The target is an SRCR domain of human scavenger receptor cysteine-rich type 1 protein M160.

Target sequence: LRLVNGDGPCSGTVEVKFQGQWGTVCDDGWNTTASTVVCKQLGCPFSFAMFRFGQAVTRHGKIWLDDVSCYGNESALWECQHREWGSHNCYHGEDVGVNCY

Starting binder: QLSPAARLARDRAMLNFIYRNLREALRAARREERVSKRLVRQFRETLAVAREALREMPEAEETRRRRAEVEALIQQLADVVREKQ

Predicted complex (target, then binder):
């Protein structure tokens, strides 16, 4: 898990590594609870996490996760409910970004 | 357990964080001719989170101006999202 193209290590587009490849997460069903799990997993501040708007759109690469649904106590983002890895109906204009605080 | 000065510093930092996030959101909303149902949901959640944060934050003279700026951004974002649904 990493945040890329942000203002520092605790802001940016969410990427997860699966089968040796980094890919993004689609914003379908995404809420603040999932953002908190991302921030917590990274060791970033997680008392206040917000959806990041206006991030640069990548035109290439995998979209690994879709319909992510978290309870909030997960240790890793992929432990939340989600569709099969690589299963989605999205494009990169729908990639999730997070700002951690 | 925070001192009054530390609580004020935290509140100022939180307002600055929310301010920047709302500015990002507002720019994104204004760039779209229409806002998709998915994106409307993200804007609405952002508004809810910001409003809750302000509701829980004690009012103080030292934060009055930035708080008002955040409230203005909340109103502007809400209006733009409503217009572009």
């Amino acid at each position: 898990l990493r945040l890329v193209n942000g203002d520092g290590p605790c802001s940016g587009t969410v990427e997860v590594k699966f089968q040796g490849q980094w890919g993004t997460v689609c914003d379908d069903g995404w809420n603040t609870t999932a953002s908190t799990v991302v921030c917590k997993q990274l060791g970033c501040p997680f008392s206040f996490a917000m959806f990041r708007f206006g991030q640069a759109v990548t035109r290439h690469g995998k979209i690994w996760l879709d319909d992510v649904s978290c309870y909030g106590n997960e240790s890793a983002l992929w432990e939340c409910q989600h569709r099969e890895w690589g299963s989605h109906n999205c494009y990169h204009g729908e990639d999730v970004g997070v700002n951690c605080y | 357990q925070l001192s009054p000065a530390a609580r004020l510093a935290r509140d100022r930092a939180m307002l600055n964080f929310i301010y920047r996030n709302l500015r990002e959101a507002l720019r994104a909303a204004r760039r779209e001719e229409r806002v998709s149902k998915r994106l409307v949901r993200q804007f609405r959640e952002t508004l809810a989170v910001a409003r809750e944060a302000l509701r829980e934050m004690p009012e103080a003279e030292e934060t009055r101006r930035r708080r008002a700026e955040v409230e203005a951004l909340i109103q502007q974002l809400a209006d733009v999202v409503r217009e572009k649904q």

All effects on binding described here come from computed structures, not laboratory measurements.

The first mutant, A53P in the binder's second helix, sharply decreases predicted affinity. Ala53 rests against the target's Phe48, whereas the proline version cannot be placed reliably on the target. Proline lacks a backbone amide hydrogen and probably disrupts the helix.

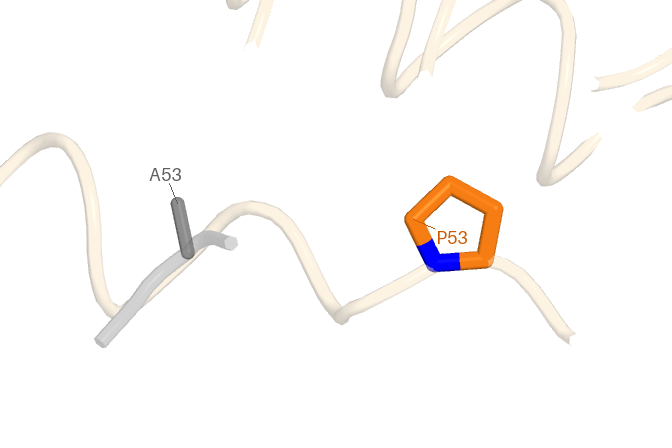
A53P, with the old binder overlaid on the new pose, the old side chain gray and the new orange; target residues, blue elsewhere, are too distant to appear. These views use one predicted model apiece and draw its polar contacts as dashes; only those that persist from model to model count as bonds in the text.

A13R, in the first helix, leaves predicted affinity about the same. Alanine lies against the target's Tyr101, while arginine only grazes it, suggesting that this contact is dispensable. The starting design stays.

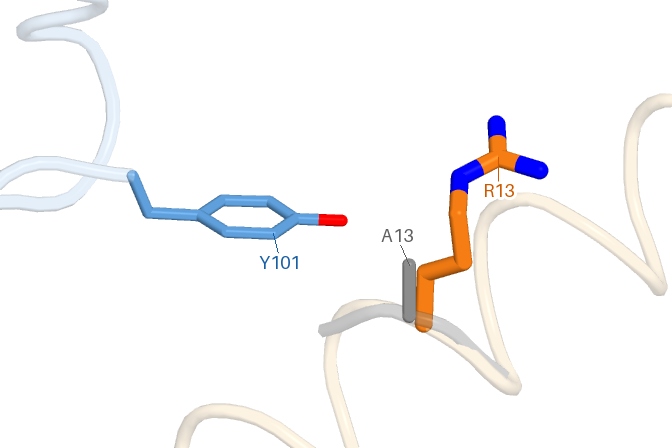
A13R beside the target's Tyr101.

With E24Q in the first helix and R38Y and E45T in the second, predicted affinity decreases steeply. Gln24 loses the salt bridge to target Arg52, Tyr38 those to target Asp27, Asp28 and Glu94, and Thr45 the hydrogen bonds to target Thr32. Stripping out so much polar pairing probably hurts, though no single swap can be blamed.

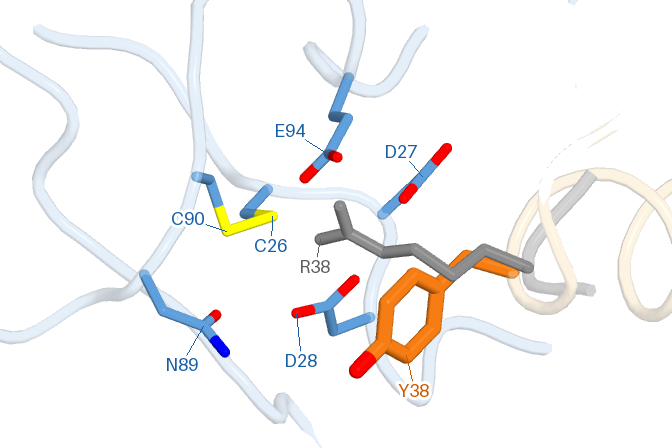
R38Y near target Asp27, Asp28 and Glu94.

Pairing R10K in the first helix with Q42K in the second makes the design more likely to bind, by the model. Lys10 gains a backbone hydrogen bond with target Tyr101. Position 42 trades a hydrogen bond to the target's Trp30 backbone for a salt bridge to Asp27, still touching Phe51 and Phe53. Lysine's greasy stem and charged tip seem suited to aromatic rings beside an acid. Both swaps enter the best design so far.

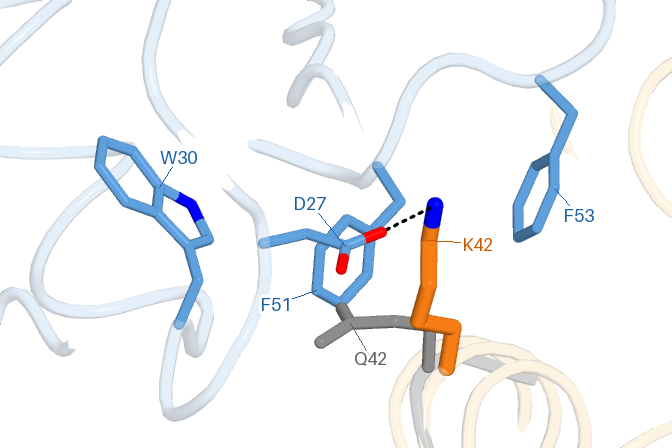
Q42K among target Asp27, Trp30, Phe51 and Phe53.

Predicted affinity decreases with M14L, K37R and K84N, one swap in each helix. Leu14 keeps methionine's contacts with target Phe48 and Tyr101, and the other two positions have no lasting contact before or after. The binder's Phe17 and Ile18 slip off Phe48, which may matter, but the responsible swap is unclear.

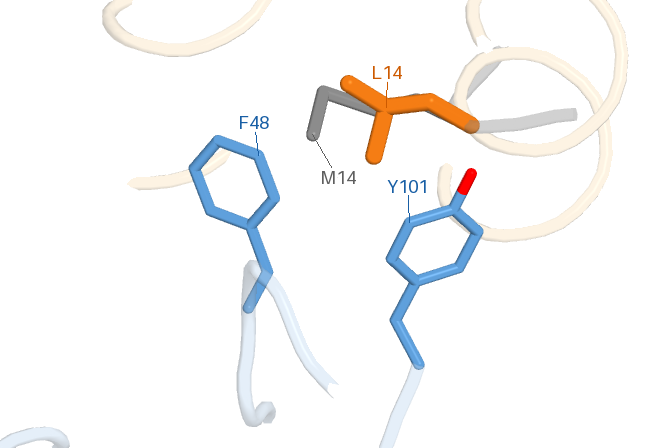
M14L with target Phe48 and Tyr101.

The mutant A13G is about as likely to bind as the best design so far, by the model, and is not kept. Removing the methyl group nearly ends this residue's contact with target Tyr101, apparently at little cost.

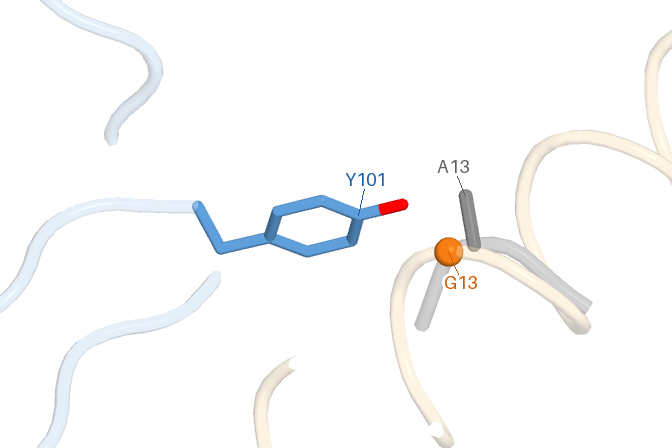
A13G next to target Tyr101.

Combining M14I with the second-helix swaps R41Y and T46E greatly decreases predicted affinity. Beforehand, Met14 touches target Phe48 and Tyr101, Arg41 hydrogen-bonds to the target backbone at Asp27 and Trp30, and Thr46 meets target Phe53. The mutant has no dependable placement, so its contacts offer no explanation, although burying an acid against Phe53 could be costly.

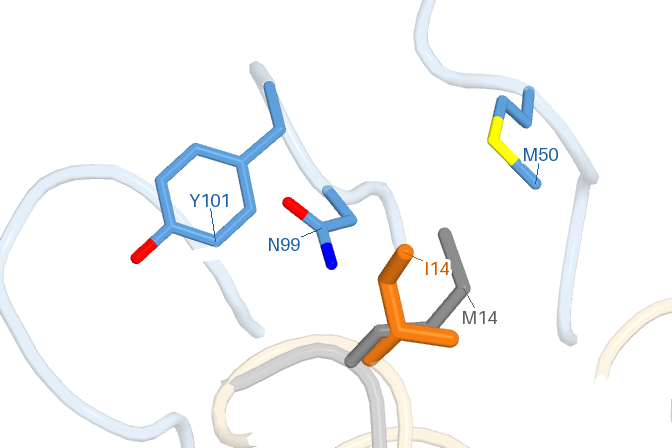
M14I, with the old binder overlaid on the new pose, near target Met50, Asn99 and Tyr101.

P4S, early in the first helix, together with K42Q makes binding less likely, by the model. Position 4 stays clear of the target. Gln42 hydrogen-bonds to target Asp27 but cannot form lysine's salt bridge, and the binder's Arg41, Glu45 and Thr46 also shed contacts. Position 42 is therefore the likelier cause.

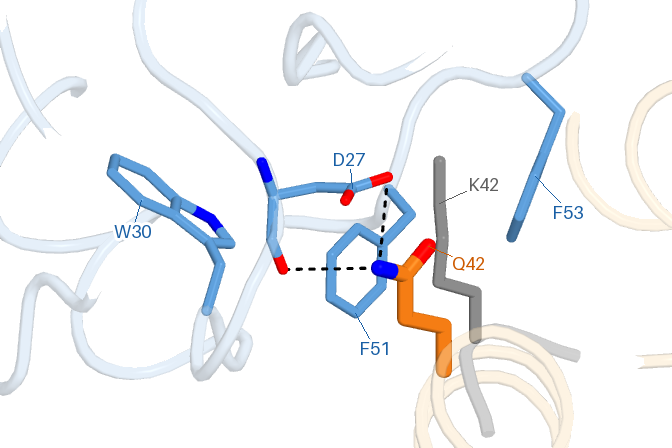
K42Q with target Asp27, Trp30, Phe51 and Phe53.

Three first-helix swaps, A9E, M14L and E24Q, slightly increase predicted affinity and are carried forward. Position 9 remains off the interface, and Leu14 preserves the contacts with target Phe48 and Tyr101. Gln24 keeps the hydrogen bond to target Asn99, giving up both a salt bridge to Arg52 and a like-charge encounter with Asp7. Relief of that repulsion may offset the lost bridge, but the small gain belongs to the group.

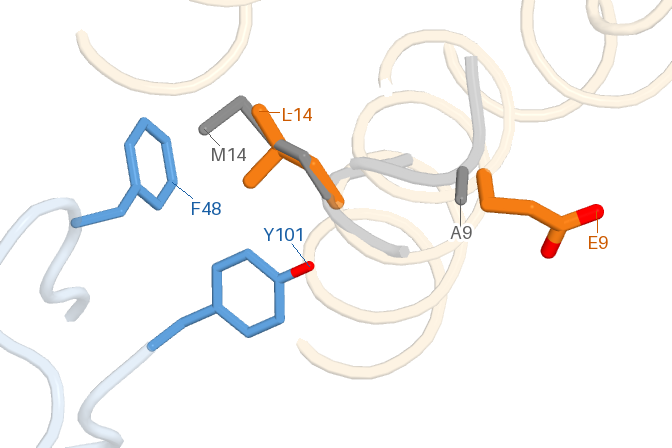
M14L and A9E, shown with target Phe48 and Tyr101.

Little changes in predicted affinity with A13G, Q24E and K42I, so they are set aside. Gly13 meets target Tyr101 through a backbone hydrogen bond, and Glu24 leaves target Asn99 for Phe53. Ile42 loses the salt bridge but still covers target Asp27, Phe51 and Phe53. Either nonpolar contact suffices there, or another swap masks a loss.

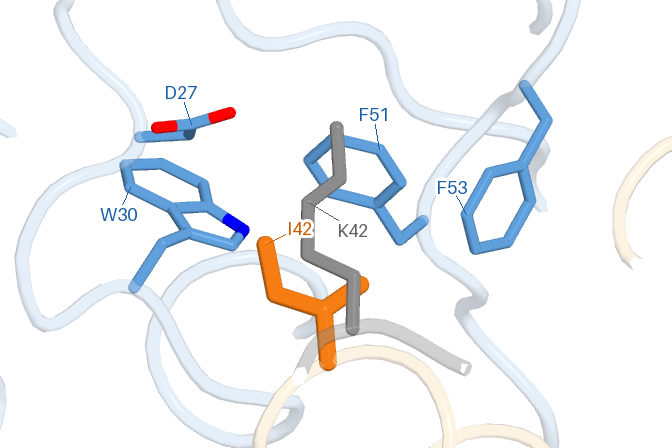
K42I amid target Asp27, Trp30, Phe51 and Phe53.

A28T, in the first helix, brings a slight decrease in predicted affinity. Threonine touches target Phe53 as alanine does, but the binder's Phe17 and Ile18 lose target Phe48, and Gln24 loses its bond to target Asn99. The larger, branched side chain may nudge the helix out of position.

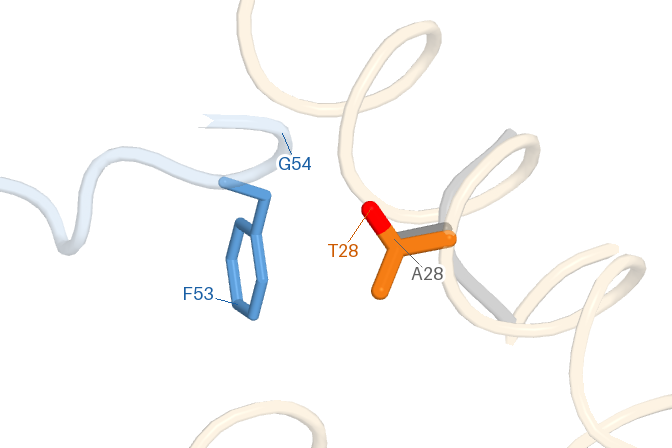
A28T beside target Phe53 and Gly54.

The mutant carrying A13M and E45Q is far less likely to bind, by the model. Met13 still touches target Tyr101. Glu45 hydrogen-bonds to both the side chain and backbone of target Thr32, whereas Gln45 abandons these for the Trp30 backbone. A carboxylate accepts hydrogen bonds through both oxygens, which an amide cannot match, so E45Q is the suspect, though it is not isolated here.

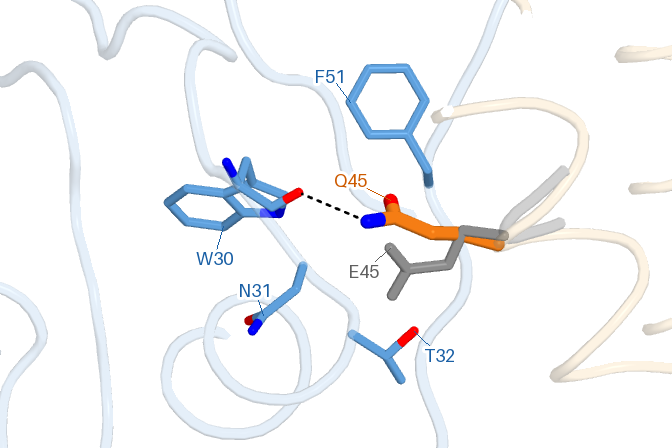
E45Q with target Trp30, Asn31, Thr32 and Phe51.

On its own, Q24E leaves predicted affinity essentially level, and Gln24 stays. Glutamate keeps the bond to target Asn99 and restores both the attraction to Arg52 and the repulsion from Asp7, which plausibly cancel.

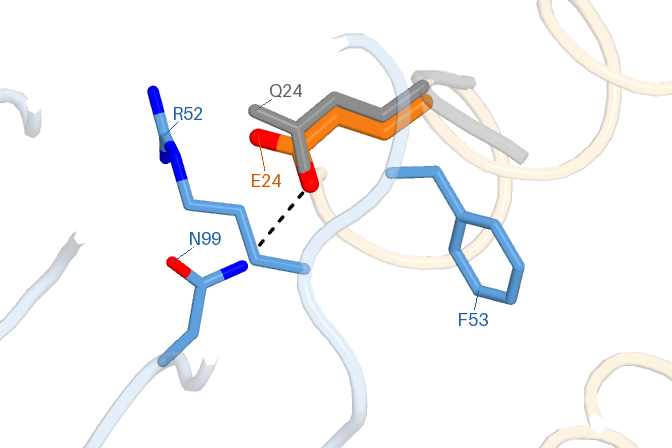
Q24E near target Arg52, Phe53 and Asn99.

R12M and F17H in the first helix, plus K42R, make no appreciable difference to predicted affinity and are not adopted. Position 12 stays out of contact. His17 retains phenylalanine's contacts with target Met50, Asn99 and Tyr101 and hydrogen-bonds to the Phe48 backbone. Arg42 exchanges the salt bridge for bonds to the target backbone at Asp27 and Trp30. The new interactions may compensate for the old.

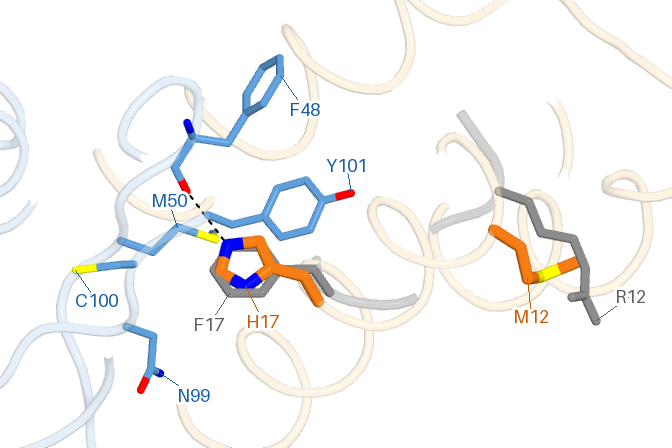
F17H and R12M, with target Phe48, Met50, Asn99 and Tyr101.

With E45F alone, predicted affinity decreases markedly. The ring still reaches target Phe51 but loses Asn31 and the hydrogen bonds to Thr32. Glutamate's polar grip appears to matter much more here than hydrophobic bulk, consistent with the mutants containing E45T and E45Q.

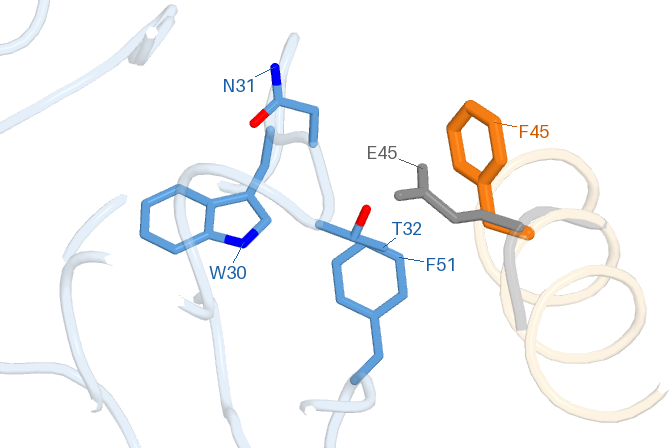
E45F alongside target Trp30, Asn31, Thr32 and Phe51.

A25V in the first helix, combined with R38K, leaves the design much less likely to bind, by the model. Lys38 keeps arginine's salt bridges to target Asp27 and Glu94 and adds Asp28. Ala25 sits snugly against target Phe53, while valine only brushes it. Valine may be too bulky for that close approach, but a cost from lysine cannot be excluded.

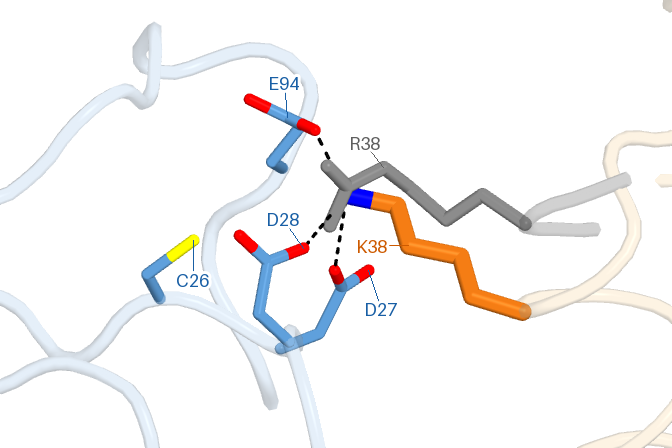
R38K facing target Asp27, Asp28 and Glu94.

A13G, now on a binder carrying A9E, M14L and E24Q, increases predicted affinity and joins the best design so far. Glycine again largely lets go of target Tyr101, while the binder's Lys10 gains contacts with target Phe46 and Tyr101, and Gln24 with target Phe53. Losing the methyl may let the helix settle differently. Since the same swap is neutral earlier, the benefit seems to depend on the surrounding sequence.

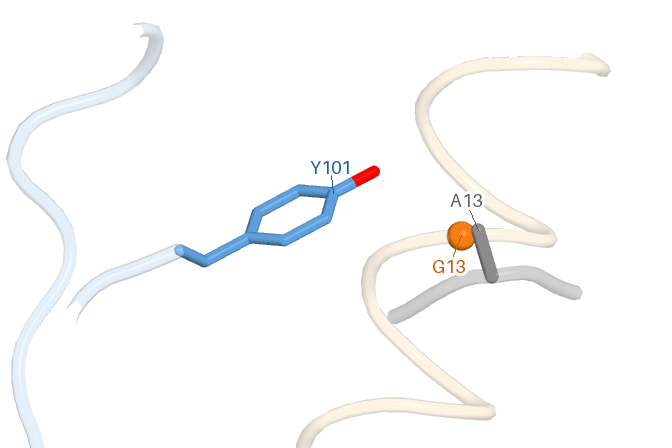
A13G and the target's Tyr101.

Predicted affinity holds steady with K10L, which is not kept. Leucine retains the contact with target Phe46 but loses the backbone hydrogen bond with Tyr101, suggesting that neither this bond nor a positive charge is essential here.

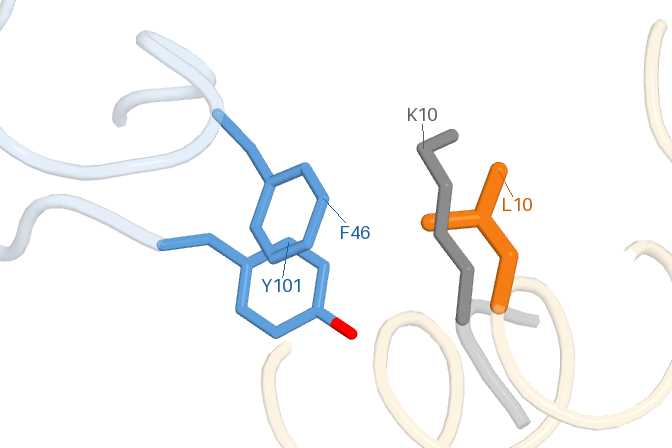
K10L near target Phe46 and Tyr101.

N21I, midway along the first helix, causes a large decrease in predicted affinity. Both side chains touch target Met50 and Asn99, but only asparagine can hydrogen-bond to Asn99. The binder's Lys10 and Phe17 also lose contacts, so that bond may help hold the helix in register.

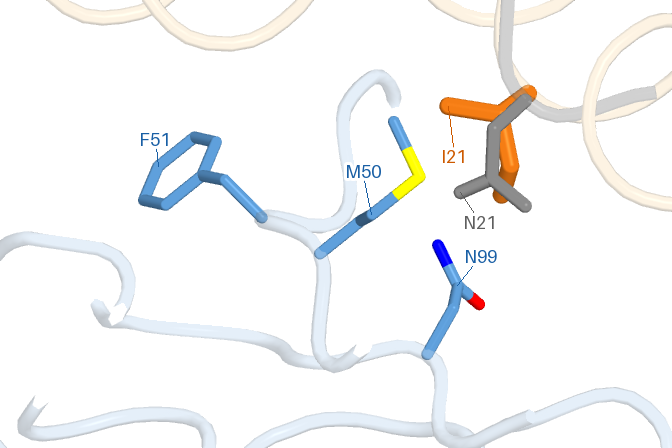
N21I with target Met50, Phe51 and Asn99.

The best design overall carries A9E, R10K, A13G, M14L, E24Q and Q42K, with a confidently modelled interface and predicted affinity far above that of the start.

Final binder: QLSPAARLEKDRGLLNFIYRNLRQALRAARREERVSKRLVRKFRETLAVAREALREMPEAEETRRRRAEVEALIQQLADVVREKQ

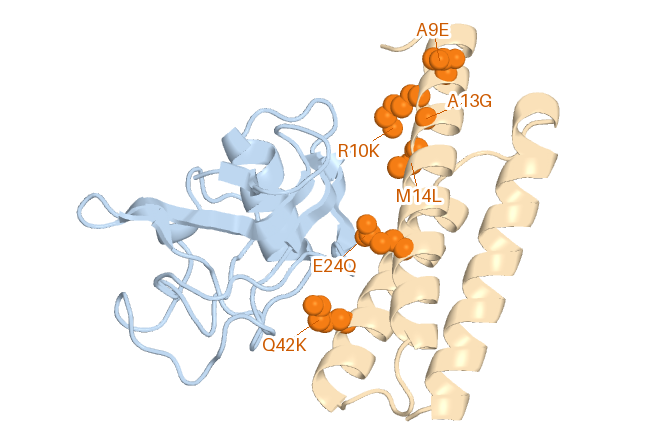
The final complex, with the target pale blue, the binder pale orange and the changed side chains as orange spheres.

The predictions favor two helices covering the target's Phe48, Met50, Phe53 and Tyr101 with mostly nonpolar side chains, including binder Leu14, Phe17, Ile18, Phe43 and Val49, with small alanines at 25, 28 and 53. The best-supported polar anchors are Glu45, bonded to target Thr32, and Asn21, bonded to target Asn99. Around target Asp27, the favored design presents Arg38, Arg41 and Lys42, though the evidence for each comes from combined swaps. Binder positions 10, 13 and 24 are more forgiving, with glycine at 13 helping in one setting. The predictions argue against proline at 53, extra bulk at 25 or 28, and hydrophobic replacements for either polar anchor.